Biochemist: The target is a DUF2505 domain-containing protein from Nocardiaceae.

Target sequence: MSRDFEFTVSSEHSPEEVYEALNSEEQWLARFERAQKTDGYELTRHDHGGLTVDITDEVGTSELPGFVKKVVRGRLLVTRTDSWGPFDGDRADGTLAGGATAIPASVNGTMSLRPDGTGSIITVKGTSTVKIPLIGGKIESLINDMVRDMVEQETQETHDWAAEREQQEGQD

Starting minibinder: SLPEALDIADEAAEGFSPSLRRYARRQVTDVVRELESEGITDPELIAQIVLTIVAFFLLFLGPKYDRQDAERERRQ

Computed backbone of the complex, before any changes:
Amino acid sequence: MSRDFEFTVSSEHSPEEVYEALNSEEQWLARFERAQKTDGYELTRHDHGGLTVDITDEVGTSELPGFVKKVVRGRLLVTRTDSWGPFDGDRADGTLAGGATAIPASVNGTMSLRPDGTGSIITVKGTSTVKIPLIGGKIESLINDMVRDMVEQETQETHDWAAEREQQEGQD
Amino acid sequence: SLPEALDIADEAAEGFSPSLRRYARRQVTDVVRELESEGITDPELIAQIVLTIVAFFLLFLGPKYDRQDAERERRQ
Repeated sequence: MSRDFEFTVSSEHSPEEVYEALNSEEQWLARFERAQKTDGYELTRHDHGGLTVDITDEVGTSELPGFVKKVVRGRLLVTRTDSWGPFDGDRADGTLAGGATAIPASVNGTMSLRPDGTGSIITVKGTSTVKIPLIGGKIESLINDMVRDMVEQETQETHDWAAEREQQEGQD
Repeated sequence: SLPEALDIADEAAEGFSPSLRRYARRQVTDVVRELESEGITDPELIAQIVLTIVAFFLLFLGPKYDRQDAERERRQ
């Protein structure tokens, strides 16, 4: 069972500014530092200029009742990968993937960055899949809402990061 | 049962920010109540659903709420 999603997020910044910020190793490292995340991530810079971001986290399962461990065997790790391709004058495309070990659920999608007036628009399209009987569709809808919330939050953080750096450059 | 489902969510989300834990509890409550209204009471199935919700909250919303935890830890 799977459920499609498609949504957009707007920015007042140009596509070039948004791409540079989204693909900034410095921004991602700052984002991880603010979250106190010291490991479980990898940043890969590609020759074409895009960045692939791999993130791993763990849900603690050691204190759960024994019957729960029958359905979640081993460590419950969650993984996310975002990857942007090259910037082509006024546009770029990317991918988004997410999943967990020991849970039959995943997310796969595409992202596009395009001009929108003097600003930009990011379109995110994809599918969540939850292989849990009877209720999988409702959980898929919830996951799709989480993806929207995440992209909206990270776009806002990118805007804030860019504004902060401009201010810092003017302080010397 | 709903209390049992919430206990599982609380244990799995122990390292989460308080705001993320409250949000997770609300979503677990809504889903479990719907399952019970459909006659679904299998505790292993409910546990799988709860852990799926908590796992994907961590994955997609965790960084937002971890900033709140970092601020609190500095005050400690």

All structures and binding outcomes here are computed predictions, not measurements.

In the first round, what does L59W do to the starting design?

Structural biologist: Predicted binding is reduced. On the binder's third helix, Leu59 lies against the target's strand residues Val78, Thr79 and Arg80. Tryptophan trades Thr79 for Gly98, and binder Ile53 and Arg67 lose packing elsewhere. The large ring probably fits this surface less well, so the starting design remains the parent.

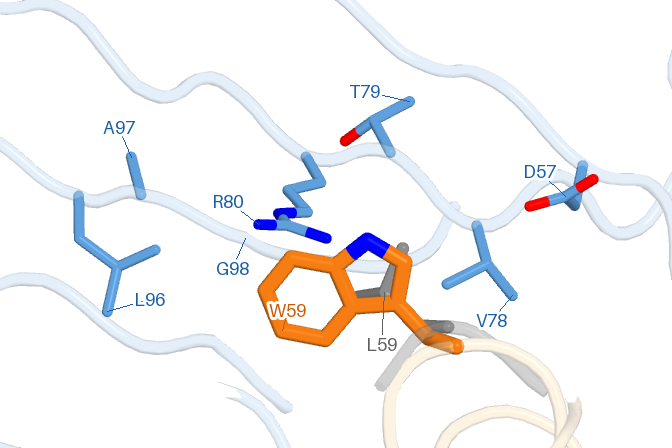
L59W near target Val78, Thr79, Arg80 and Gly98, with the old side chain gray, the new one orange and target residues blue. Dashes in these pictures mark polar contacts in a single prediction; some don't hold up in repeat predictions, and the text doesn't count them.

Biochemist: What about reversing a charge with E34R?

Structural biologist: Predicted binding is essentially unchanged. Glu34, on the binder's second helix, forms a salt bridge with target Lys138. Arginine still touches that lysine but puts like charges together. Binder Phe16, Ser17 and Glu44 gain contacts, which may compensate, or the bridge may simply matter little. The edit is not kept.

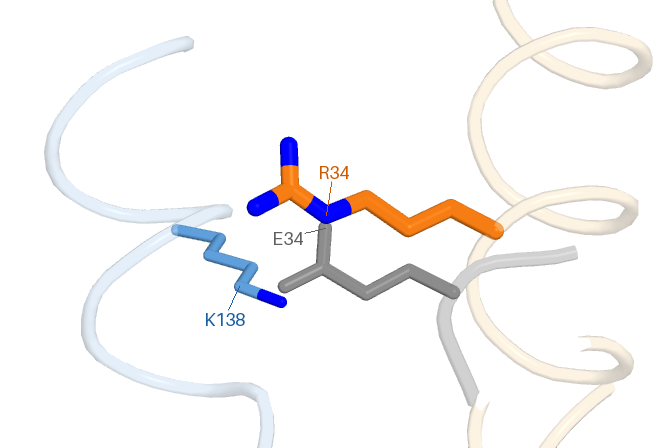
E34R beside target Lys138.

Biochemist: How does Q48L fare?

Structural biologist: It ranks higher and becomes the parent. Both side chains reach from the third helix to Ile132 in a target loop, but leucine plausibly suits that nonpolar neighbor better than a polar amide does. Elsewhere, binder Glu44 gains a salt bridge with target Lys70, while binder Phe57 parts from target Leu142.

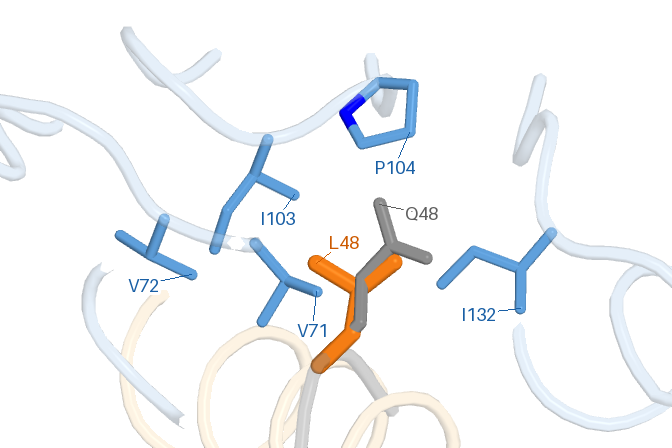
Q48L among target Val71, Val72, Ile103, Pro104 and Ile132.

Biochemist: With Leu48 in the binder, what follows from F56I?

Structural biologist: The modelled interface deteriorates sharply, and the parent stays. Phe56, midway along the binder's third helix, spans target Gly99 and Ala105 on the strands and Ile143 and Met146 on a helix. Isoleucine holds only the helical side. Small strand residues leave room for a flat ring, and a shorter, branched side chain apparently cannot fill that space.

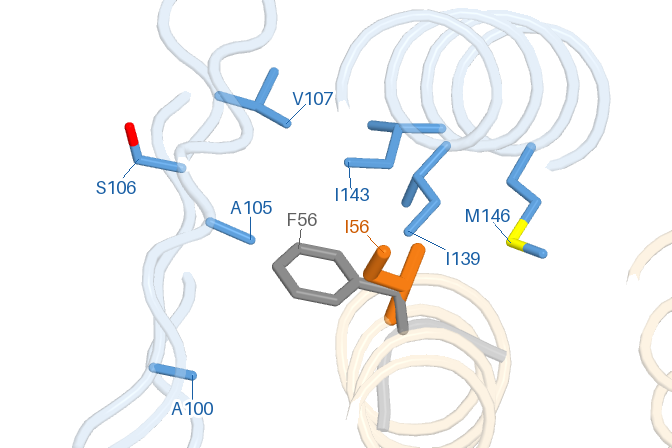
F56I with target Ala105, Val107, Ile143 and Met146.

Biochemist: And P43V, where the third helix begins?

Structural biologist: It ranks about level with the parent and is set aside. Proline and valine both rest against target Phe67, suggesting that either small nonpolar side chain serves. Binder Ile53 loses touch with target Ile139 at no evident cost.

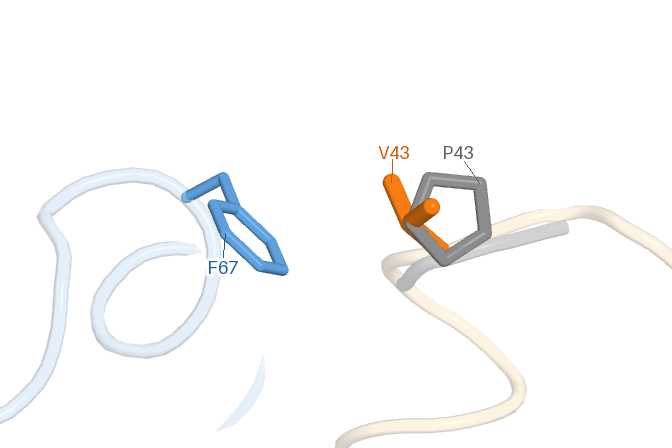
P43V next to target Phe67.

Biochemist: K64R keeps the positive charge. What happens?

Structural biologist: Predicted binding holds steady. Lys64, further along the binder's third helix, touches target Gln153 and pairs with the target's negatively charged Asp149. Arginine keeps the former contact but loses the salt bridge. Binder Leu58 and Leu59 gain strand contacts, perhaps offsetting this and losses at binder Glu44 and Leu61. The parent retains lysine.

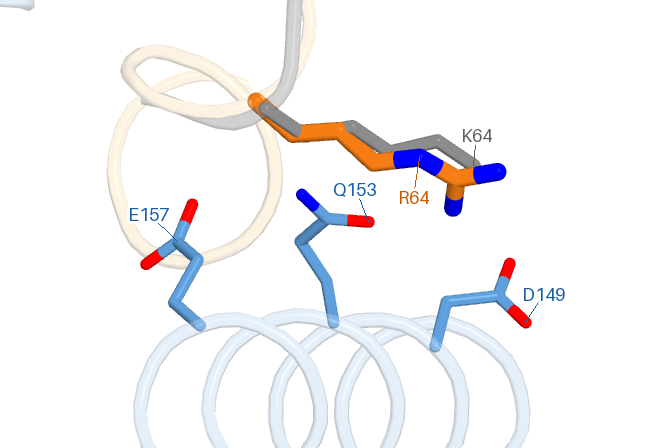
K64R near target Asp149, Gln153 and Glu157.

Biochemist: Where does F60I rank?

Structural biologist: Lower than the parent, so it is dropped. From the third helix, binder Phe60 reaches target Arg80, Val107, Met146, Val147 and Met150. Isoleucine retains only the methionines. The ring's length and breadth seem necessary to engage the target's strands and helix together.

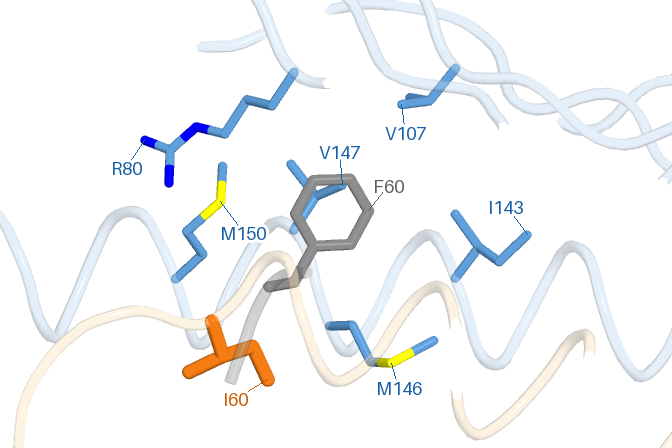
F60I among target Arg80, Val107, Met146, Val147 and Met150.

Biochemist: What does the round with I49K show?

Structural biologist: There is no appreciable change in predicted binding. Ile49, on the binder's third helix, meets target Ile132, Ile135 and Ile139. Lysine gives up Ile135 but hydrogen-bonds to the backbone of target Pro133, and binder Leu45 gains contacts on the same loop. Lysine's hydrocarbon stem probably replaces some of the packing while its tip finds a polar partner. Isoleucine stays.

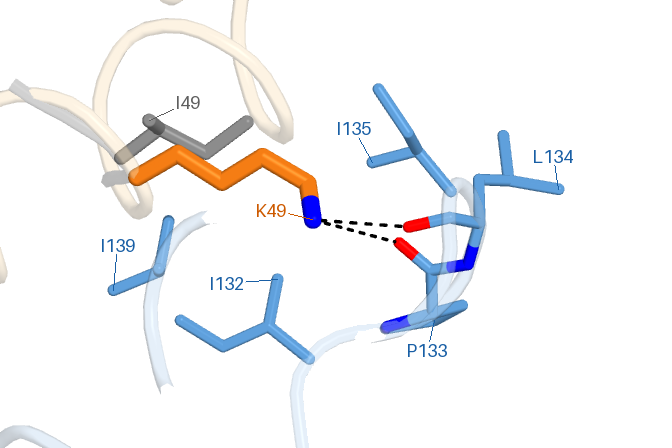
I49K with target Ile132, Pro133, Ile135 and Ile139.

Biochemist: What comes of adding a hydroxyl with A55S?

Structural biologist: Predicted binding is improved, and the edit joins Q48L in the parent. The local contacts do not explain why: at this third-helix position, both alanine and serine only graze target Val59, Leu76, Val78 and Ile103. Farther away, binder Glu4 meets target Phe67 and binder Asp66 meets target Arg34. Binder Glu11 no longer crowds the like charge of target Glu63, though binder Glu44 loses its salt bridge.

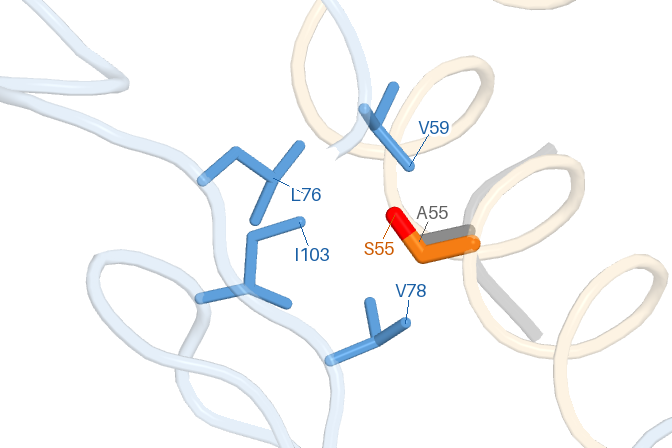
A55S near target Val59, Leu76, Val78 and Ile103.

Biochemist: How does L45F compare with that parent?

Structural biologist: It is predicted to diminish binding and is not carried forward. Leu45, early in the binder's third helix, just brushes target Ile132 and Pro133. Phenylalanine presses more fully against them, but binder Ile53 loses target Ile139, and binder Leu61 and Lys64 lose their packing and salt bridge with target Asp149. Accommodating the ring may shift the rest of the helix.

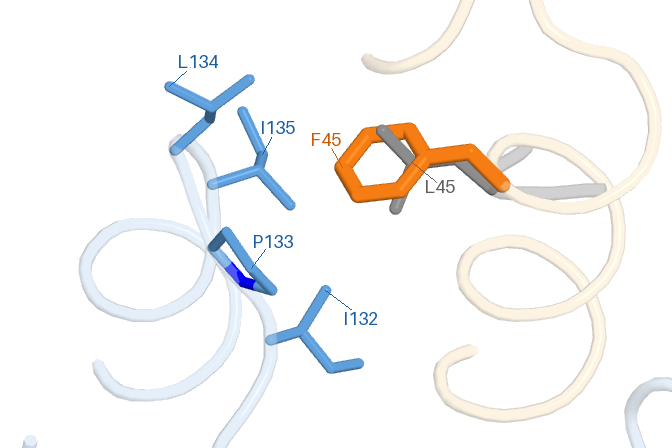
L45F beside the target loop from Ile132 to Ile135.

Biochemist: And E11R, on the first helix?

Structural biologist: The ranking hardly moves, so the parent stands. Binder Glu11 lies against Glu63 and Leu64 in a target loop, whereas arginine touches only Leu64. A positive charge could in principle pair with the target glutamate, but no such bridge appears in the model.

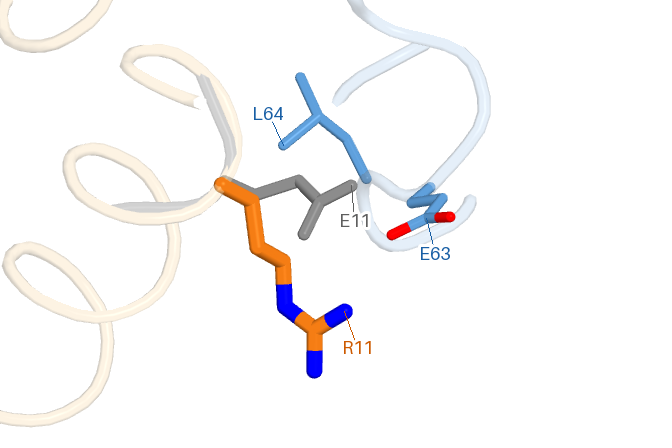
E11R near target Glu63 and Leu64.

Biochemist: What is the effect of L61Y?

Structural biologist: Predicted binding is about the same. Leu61, on the binder's third helix, contacts target Met146 and Asp149. Tyrosine keeps both and adds a hydrogen bond to the aspartate. Binder Gln27 and Val31 gain contacts while Glu4, Leu51 and Ile53 lose some, so the changes may cancel. Leucine is retained.

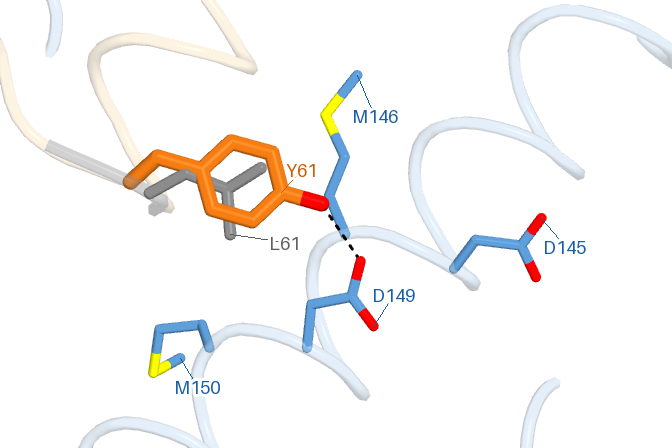
L61Y with target Asp145, Met146, Asp149 and Met150.

Biochemist: How does F57A turn out?

Structural biologist: It is predicted to boost binding, and it enters the parent. Phe57, on the binder's third helix, leans on target Met146, which alanine scarcely reaches. However, the binder's second helix now engages the target helix: Tyr23 meets target Met146, Gln27 meets target Leu142, and Val31 meets target Ile139. A reasonable inference is that the ring keeps those surfaces apart and a small side chain lets them close.

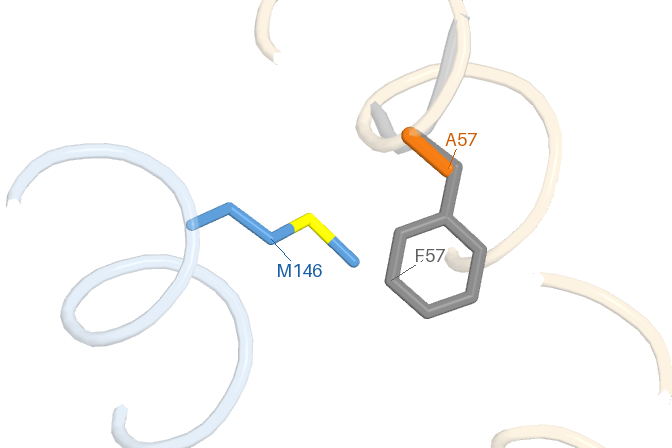
F57A beside target Met146.

Biochemist: From there, what does R67K do?

Structural biologist: It leaves predicted binding effectively unchanged. Arg67, late in the binder's third helix, forms salt bridges with target Glu157 and Asp160 but sits near the positive charge of target Arg34. Lysine still touches Arg34 and Glu157, losing both the close like-charge approach and the Glu157 bridge. That looks like an even trade, and arginine stays.

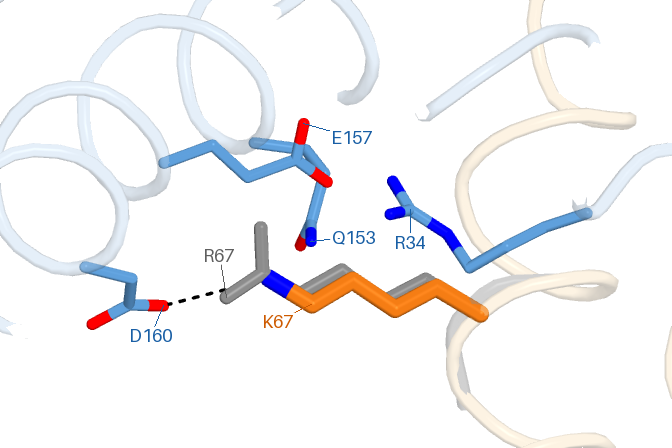
R67K among target Arg34, Gln153, Glu157 and Asp160.

Biochemist: Back at binder position 45, what about L45E?

Structural biologist: It ranks alongside the parent and is not adopted. Leucine skims target Ile132, Pro133 and Leu134, while glutamate settles against Ile132. Binder Ile40 and Ile49 lose contacts with that loop. Taken with L45F, this suggests an edge position that accepts a flexible, charged side chain more readily than a rigid ring.

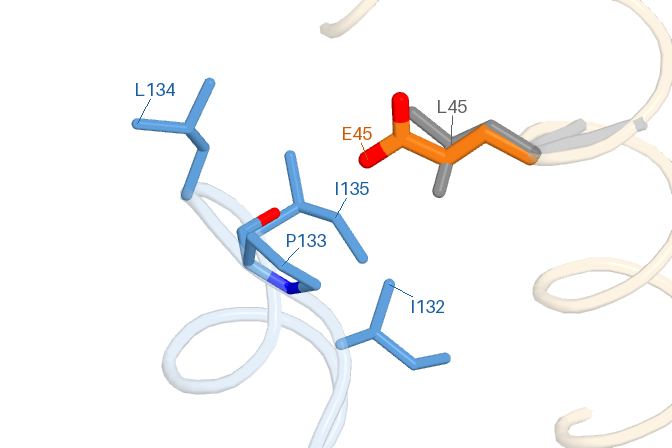
L45E near target Ile132, Pro133, Leu134 and Ile135.

Biochemist: And E38L?

Structural biologist: Predicted binding is much as before. Neither glutamate nor leucine makes a persistent target contact from this spot on the second helix, so the added nonpolar surface presumably has no partner. Binder Val31 picks up target Lys138, but the edit is not kept.

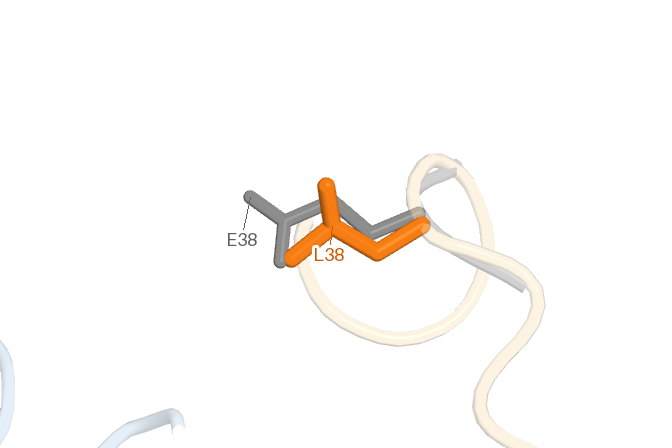
E38L on the binder, with no target residue close enough to be drawn.

Biochemist: Which design ranks highest overall?

Structural biologist: The one carrying Q48L+A55S+F57A. It ranks far higher than the starting design, and its interface is predicted with confidence.

Its sequence is: SLPEALDIADEAAEGFSPSLRRYARRQVTDVVRELESEGITDPELIALIVLTIVSFALLFLGPKYDRQDAERERRQ

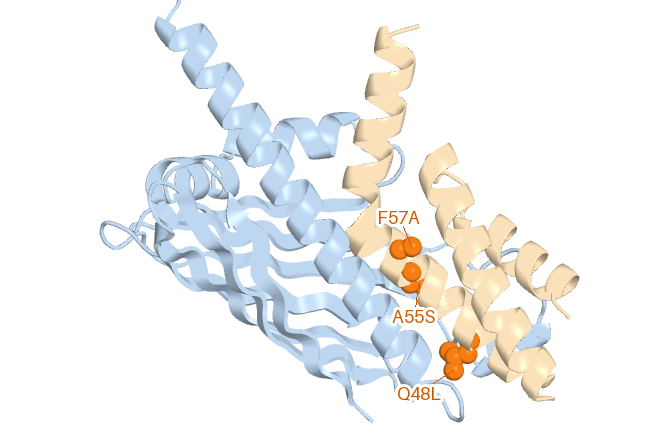
The whole final complex, with the target pale blue, the binder pale orange and the side chains changed by Q48L+A55S+F57A as orange spheres.

Biochemist: So what does this target want from a binder?

Structural biologist: The predictions favor a largely nonpolar face on the binder's third helix, anchored by Phe56 and Phe60, whose rings span the target's strands and helix. Around them, they favor leucine at binder position 48 against target Ile132, and leucine at 59 against the strands. Small residues have a place too: alanine at 57 appears to let the second helix join the interface, and serine is preferred to alanine at 55 for reasons that remain unclear.

Binder Glu34, Lys64 and Arg67 supply salt bridges, though the substitutions tried there make little predicted difference. The same goes for those at binder positions 11, 38, 43, 49 and 61, even when a hydrogen bond is added. What the predictions disfavor is a bulky ring in place of leucine at 45 or 59, and shortening the aromatic anchors to isoleucine at 60 or, above all, at 56.